The surface this binder covers is a mostly helical face of a bacterial anti-sigma factor antagonist, where leucine, isoleucine and valine side chains lie among polar and charged ones. The binder is a nanobody, numbered sequentially along its chain.

Target sequence: MEIQQREQEGVLVFELSGKIIGGPDASKINDKLHEFSESGHLHVVADLSKVNWMNSSGLGIIISALTTVRNAGGELKIAAATEKIKNLLTITKLTNVIKLYDTVEEAIADF

Starting nanobody: DVQLQASGGGSVQAGGSLRLSCVASQNISDFALMGWYRQVPGSQRERVALIIADDTDYAGSVEGRFTISRDNAKNSIYLQMNNLKPEDSAVYYCRALAKRDYWGQGTQVTVSS

Folding the sequences together gives this model.
């Protein structure tokens, strides 16, 4: 999994690429979220536009990020997921707890 | 609203076993996640064992010693904790990620050397 991050209009955007299957990148995401959470309100968008596969450990990464963000009083949104990934998030019921958006810009605007 | 009631904590010698229970006030079959976290004073809650999309996920420190299970008919999850170590001492919280994020009140586990 490759991770790029940026700040856009006060929102932290994580661009994830490839396969989300767990491993050491999970702690890197969590550490970065803790850094931002100490600076105030934490609004986060996970950009899944380049994600082609995810397993249960990968869902665990998303849930860990959600936990960290909500503990800081913020919110996590998902944007630009492919149909395959949207179906996975729906079947696993994660769409009941995290809002999905077609684009990063729409997710940012709805904060 | 979902209410979660955790029980089964207590004191045990190192090498011993405990079984935790968490009962939900609603049907748990539609939850995205149920599982157990633990916390020692002054630290963040840490993941112990989760059921996500019908798969199990364990923290490395407990893998092979702890087993999470679910009984949908009783709206309950369980944590079987074997070969307990003093570092397993903590308050154990059950969590349900449903329409909202719900946490139980916790149950204390104390393992003496």
């Amino acid at each position: 999994m490759e991770i790029q991050q940026r700040e856009q209009e006060g929102v932290l955007v994580f661009e994830l690429s490839g396969k989300i299957i767990g491993g050491p990148d999970a702690s890197k995401i969590n550490d970065k979220l803790h850094e931002f959470s100490e600076s105030g309100h934490l609004h986060v968008v996970a950009d899944l536009s380049k994600v082609n596969w995810m397993n249960s450990s990968g869902l665990g990464i998303i849930i860990s990020a959600l936990t960290t963000v909500r503990n800081a009083g913020g919110e996590l949104k998902i944007a630009a997921a492919t149909e395959k990934i949207k179906n996975l998030l729906t079947i696993t019921k994660l769409t009941n707890v995290i809002k999905l958006y077609d684009t990063v810009e729409e997710a940012i605007a709805d904060f | 609203d979902v209410q979660l009631q955790a029980s089964g904590g207590g004191s045990v010698q190192a090498g011993g076993s405990l079984r935790l229970s968490c009962v939900a006030s609603q049907n748990i079959s539609d939850f995205a996640l149920m599982g157990w976290y633990r916390q020692v004073p002054g630290s963040q809650r840490e993941r112990v064992a989760l059921i996500i999309a019908d798969d199990t996920d364990y923290a490395g420190s407990v893998e092979g010693r702890f087993t999470i299970s679910r009984d949908n008919a009783k709206n309950s999850i369980y944590l079987q904790m074997n070969n307990l170590k003093p570092e397993d001492s903590a308050v154990y919280y059950c969590r349900a990620l449903a329409k909202r994020d719900y946490w139980g009140q916790g149950t204390q586990v104390t393992v003496s050397s």

At the start, the binder's Ala32 and Leu33 (CDR1), Ile52 and Ala53 (CDR2) and Leu97 (CDR3) make nonpolar contacts, while its Asp55 and Arg95 hydrogen-bond to the target's Ser56 and Thr67, respectively. All structures and outcomes here are computed, not measured. Each variant is built on and compared with the incumbent, the best design so far.

If the binder acquires Ala32His/Leu50Met, the complex is predicted to be less stable. Ala32 rests against the target's Lys93 and Leu94, while Leu50 in CDR2 has no steady partner. The variant cannot be placed reliably, so neither substitution can be singled out.

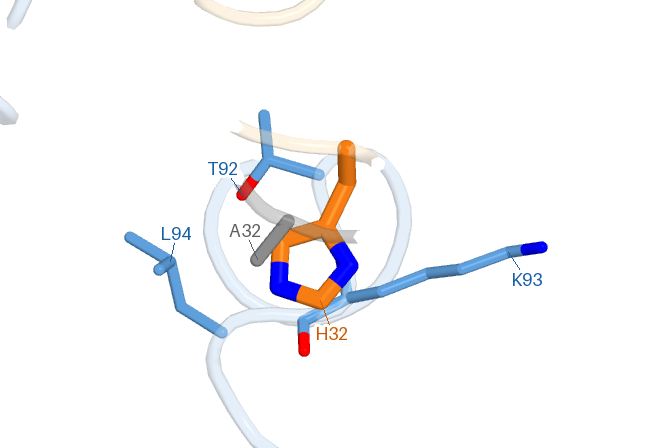
Ala32His near the target's Thr92, Lys93 and Leu94, with the old side chain gray, the new one orange and target residues blue. The close-ups each come from a single predicted structure, whose polar contacts are dashed; the text goes by what most predictions agree on, which may be fewer bonds.

With Asp57Leu/Ala98Val, the binder is expected to hold the target more loosely. Asp57 in CDR2 has no consistent contact, and Ala98 in CDR3 only grazes the target's Asn96 and Val97. Both become more hydrophobic, but no dependable pose emerges to explain the loss.

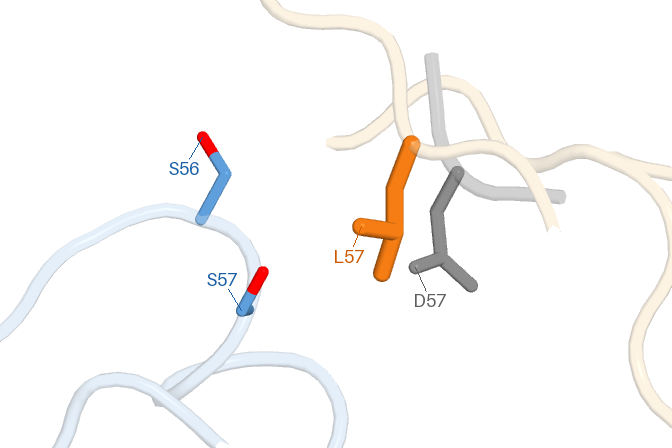
Asp57Leu beside the target's Ser56 and Ser57.

The predicted effect of Leu97Tyr/Asp101Glu, both in CDR3, is negative. Leu97 fits against the target's Ile63, Leu66 and Val97, and Asp101 brushes its Arg70. Tyrosine may be too bulky for that aliphatic patch, though the variant's placement is uncertain.

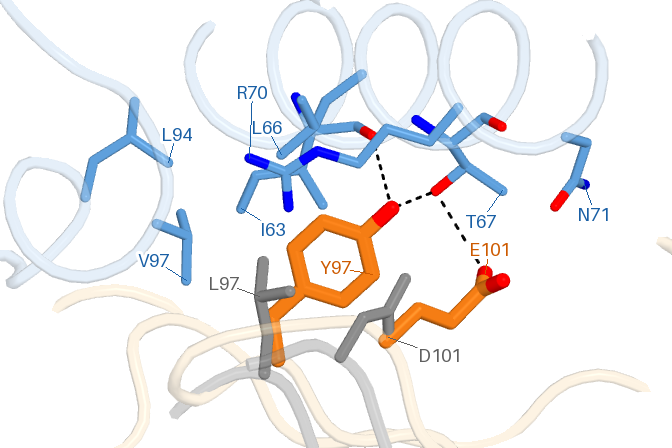
Leu97Tyr/Asp101Glu with the target's Ile63, Leu66, Thr67, Arg70 and Val97.

The Leu33Arg/Lys99Ser variant is modelled as binding less tightly than the incumbent. Leu33 leans on the target's Ile63, whereas Lys99 in CDR3 hardly reaches the surface. A charge beside isoleucine could be costly, but there is no reliable pose to check.

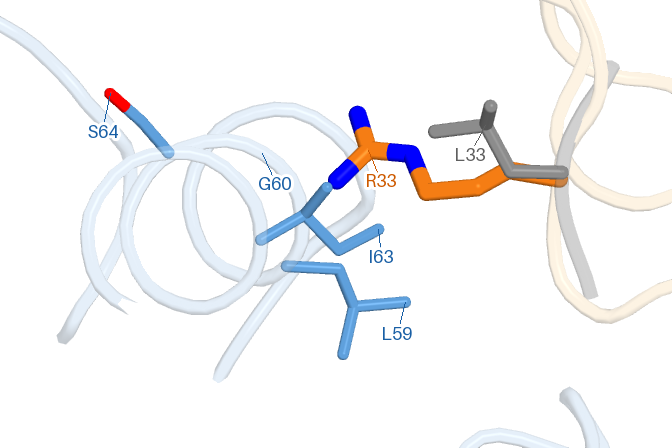
Leu33Arg, laid onto the earlier design's pose, near the target's Leu59, Gly60, Ile63 and Ser64.

Arg95Leu/Ala98Gly, both in CDR3, outperforms the incumbent in predicted binding. Leu95 gives up arginine's hydrogen bond to the target's Thr67, while Gly98 gains a backbone hydrogen bond to its Arg70. In the binder's framework, Tyr37 now bonds to the target's Ser64 and Gln44 meets its His34. Glycine's flexibility or the removal of a positive charge may let the binder settle differently. Both substitutions are carried forward.

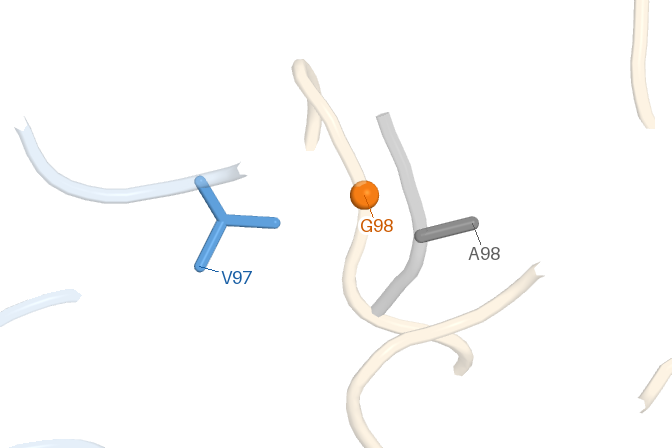
Ala98Gly near the target's Val97.

If this new incumbent acquires Ala32His, the complex is predicted to be far more stable. Alanine touches the target's Lys93 and Val97, and histidine keeps only Lys93. The binder's neighbouring Leu33, however, moves from the target's Ile63 to its Leu94 and Val97, so the benefit may come from reseating CDR1. His32 is kept, despite its earlier appearance in a losing pair on another background.

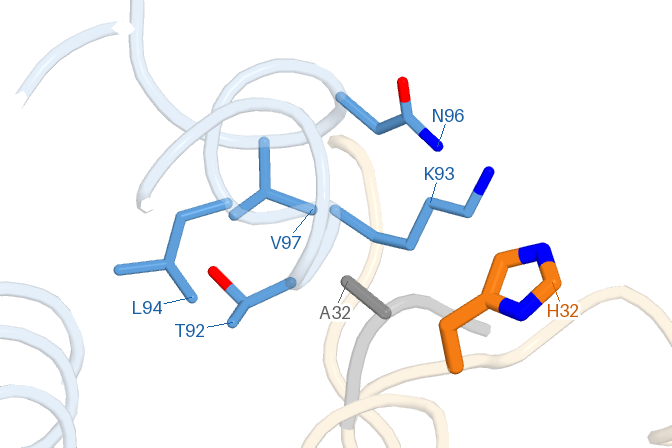
Ala32His with the target's Thr92, Lys93, Leu94, Asn96 and Val97.

With Leu33Tyr/Arg100Gln, predicted binding is much looser. Tyr33 trades the target's Val97 for Ile63 and Lys93, and hydrogen-bonds to Thr92 and the Leu94 backbone. The binder's Ile52 loses the target's Thr92, while position 100 in CDR3 stays peripheral. The new bonds may not repay the disturbed packing, although Gln100 could also contribute.

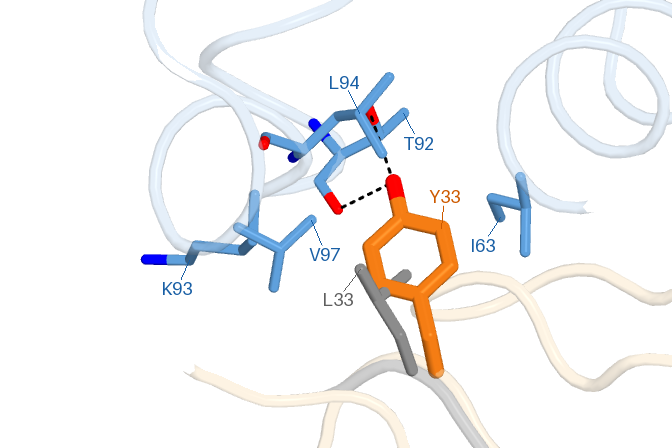
Leu33Tyr among the target's Ile63, Thr92, Lys93, Leu94 and Val97.

The computed effect of Leu50Met alone is roughly neutral. Leu50 by now lies against the target's Ile63, and the similarly nonpolar methionine does the same. The framework's Arg47 gains hydrogen bonds to the target's Ser64 and Gly60 backbone, without evident benefit. The incumbent stays.

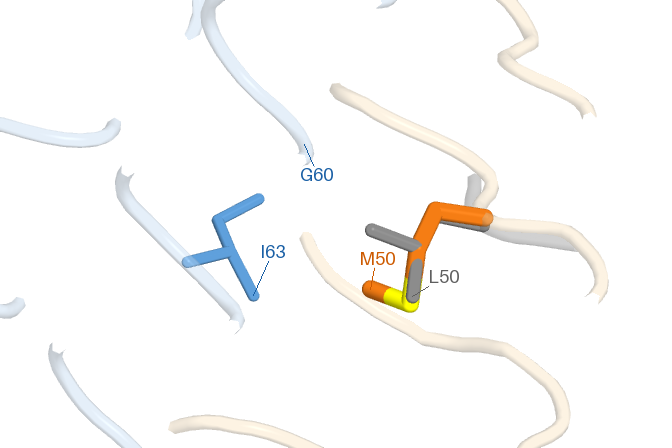
Leu50Met beside the target's Gly60 and Ile63.

The Leu50Met/Asp57Glu variant is predicted to bind more tightly than the incumbent. Met50 and Arg47 behave as in the previous variant, which points to Glu57, at least alongside Met50. Aspartate touches the target's Ser56 and hydrogen-bonds to its Ser57, whereas glutamate lies against both without that bond. Its extra length may fit better. The pair is carried forward.

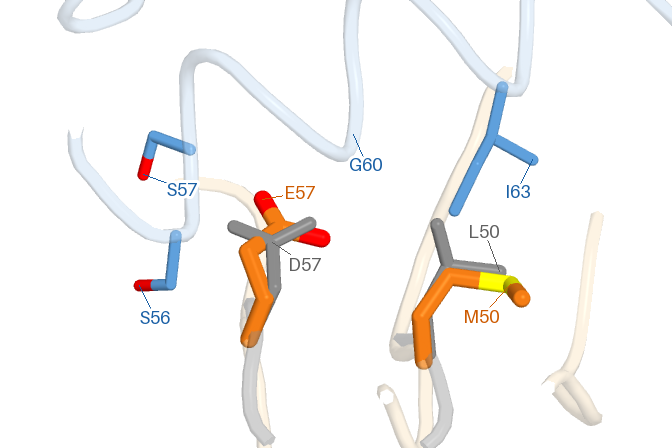
Leu50Met/Asp57Glu with the target's Ser56, Ser57, Gly60 and Ile63.

Ile52Thr falls far below the incumbent in predicted binding. Ile52 spans the target's Leu59, Ile63 and Thr92, and with threonine no convincing pose is found. A smaller, polar side chain probably leaves this largely hydrophobic patch poorly covered.

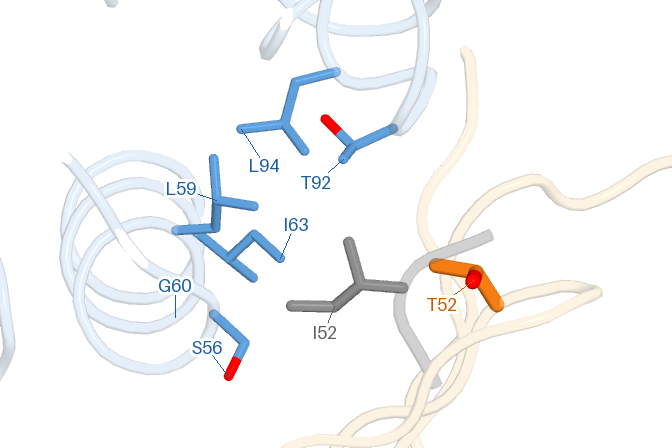
Ile52Thr, laid onto the earlier design's pose, near the target's Leu59, Ile63, Thr92 and Leu94.

If the binder acquires Leu97Trp/Arg100Asp, the modelled complex is much less stable. Trp97 keeps the target's Ile63 and Val97 and hydrogen-bonds to Thr67, but loses Leu66. Asp100, like arginine, only skims the target's Arg70, and the binder's Arg47 leaves the target's Gly60. The large ring may shift the binder, though the charge reversal could matter too.

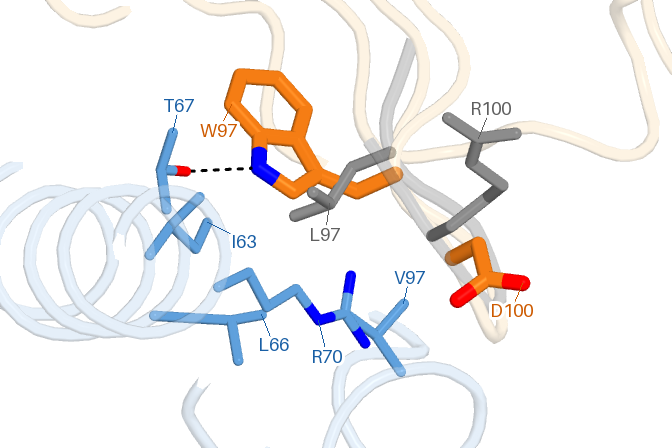
Leu97Trp/Arg100Asp with the target's Ile63, Leu66, Thr67, Arg70 and Val97.

With Glu57Tyr/Arg100Trp, the binder is expected to hold the target far more loosely. Aromatic rings replace one side chain lying on the target's Ser56 and Ser57 and another at the fringe near its Arg70. Without a trustworthy pose, the cause remains open.

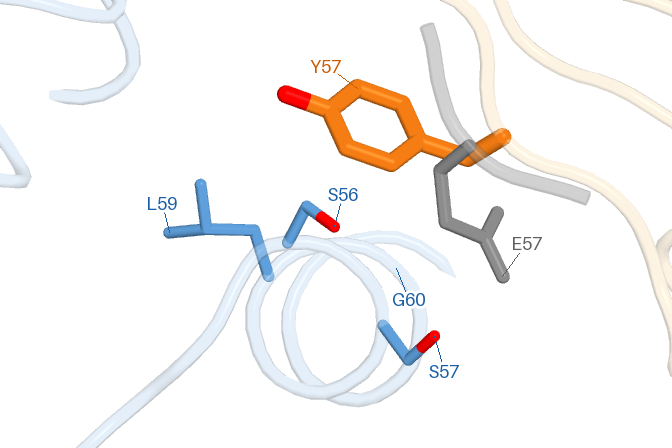
Glu57Tyr near the target's Ser56, Ser57, Leu59 and Gly60.

The predicted effect of Asp101Glu alone is strongly negative. In the incumbent, Asp101 lies against the target's Thr67 and Arg70 and forms a salt bridge with the latter. Glutamate touches both but loses the bridge. The binder's Lys99 also loses its backbone bond to Arg70, and its Leu97 leaves the target's Ile63 and Leu66. One extra methylene seems enough to unsettle CDR3.

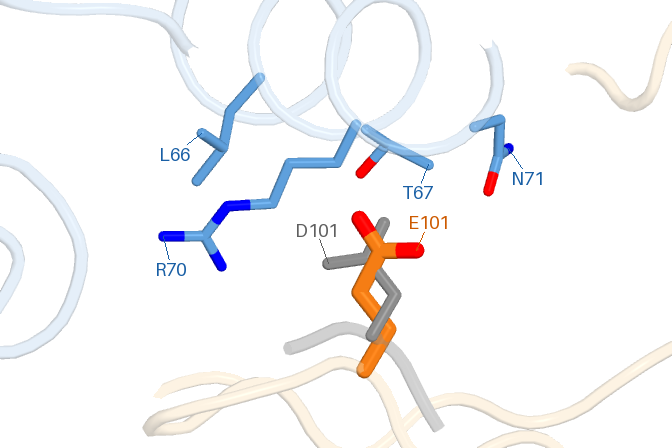
Asp101Glu with the target's Leu66, Thr67, Arg70 and Asn71.

The Glu57Tyr/Leu97Ile variant is modelled as binding far less tightly than the incumbent. Tyr57 keeps only Ser56 of the target's serine pair. Ile97 exchanges the target's Ile63 and Leu66 for Thr67, which the framework's Trp103 no longer touches. Isoleucine matches leucine in size, so branching may matter, but either substitution could be responsible.

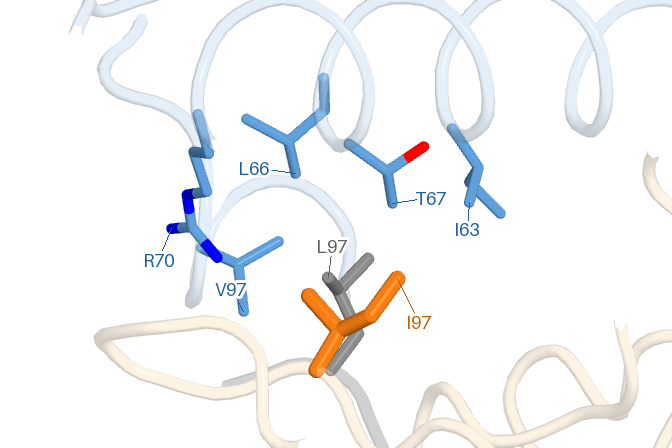
Leu97Ile among the target's Ile63, Leu66, Thr67, Arg70 and Val97.

His32Ala/Gly98Thr greatly underperforms the incumbent in predicted binding. Ala32 still touches the target's Lys93, and Thr98 retains the backbone bond to its Arg70, although the binder's Asp101 loses the target's Thr67. These small changes explain little, but the result agrees with histidine's earlier advantage over alanine.

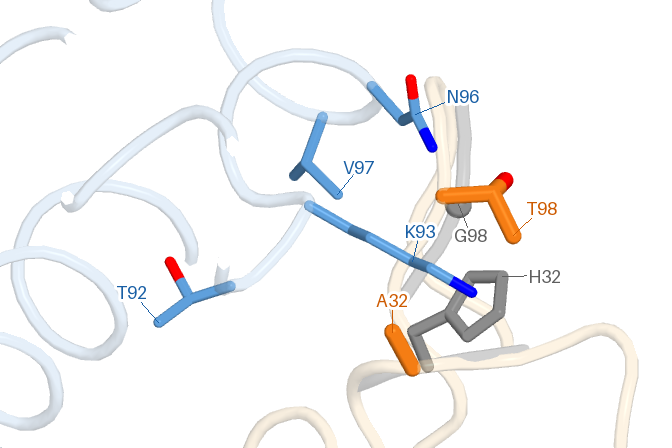
His32Ala/Gly98Thr with the target's Thr92, Lys93, Asn96 and Val97.

If the binder acquires Ile52Val/Leu97Pro, the complex is predicted to be far less stable. Both substitutions shorten side chains that meet the target's Ile63, and proline also constrains the CDR3 backbone. No reliable pose results, plausibly because both hydrophobic anchors are trimmed at once.

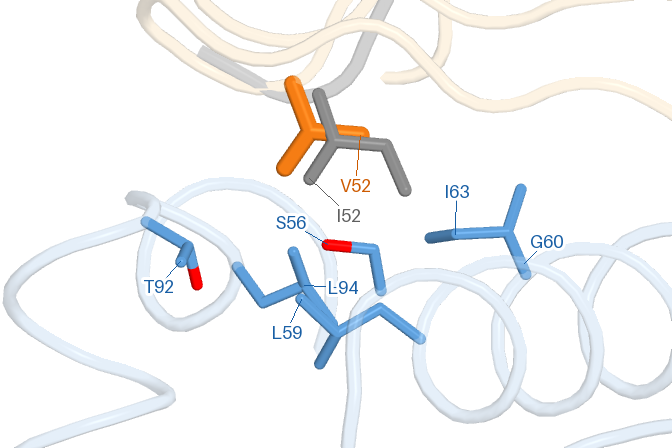
Ile52Val near the target's Leu59, Ile63, Thr92 and Leu94.

The best design overall carries Ala32His/Leu50Met/Asp57Glu/Arg95Leu/Ala98Gly. Its interface is modelled with confidence, and it is predicted to bind far better than the starting nanobody.

Final sequence: DVQLQASGGGSVQAGGSLRLSCVASQNISDFHLMGWYRQVPGSQRERVAMIIADDTEYAGSVEGRFTISRDNAKNSIYLQMNNLKPEDSAVYYCLALGKRDYWGQGTQVTVSS

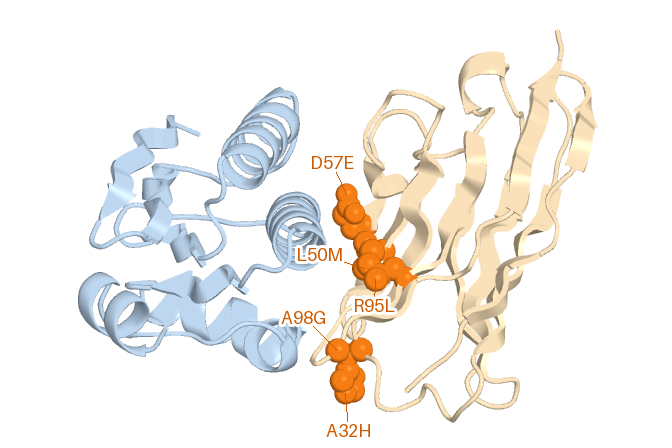
The final complex, with the target pale blue, the binder pale orange and side chains that differ from the start as orange spheres.

For this target, the predictions favor aliphatic side chains over the hydrophobic centre. The binder's Ile52 covers the target's Leu59, Ile63 and Thr92; its Leu97 covers Ile63, Leu66 and Val97; and its Leu33 covers Leu94 and Val97. Binder position 50 accepts leucine or methionine against the target's Ile63.

Around that centre, they favor the binder's His32 beside the target's Lys93, and its Glu57, tested with Met50, along the target's serine pair. The target's Arg70 is best met by the short acid Asp101 and the backbone of binder residues 98 and 99, with Leu95 and Gly98 supported as a pair. The framework's Tyr37, Gln44, Arg47 and Trp103 add contacts but are never varied.

The clearest things to avoid are threonine at binder position 52 and glutamate at 101, each predicted to be very costly on its own. Replacing Leu33 or Leu97, or putting tyrosine at 57, also fares badly, though only ever tested alongside another substitution. Throughout, new hydrogen bonds alone are a poor guide to predicted binding, and preserving the close hydrophobic fit appears to matter more.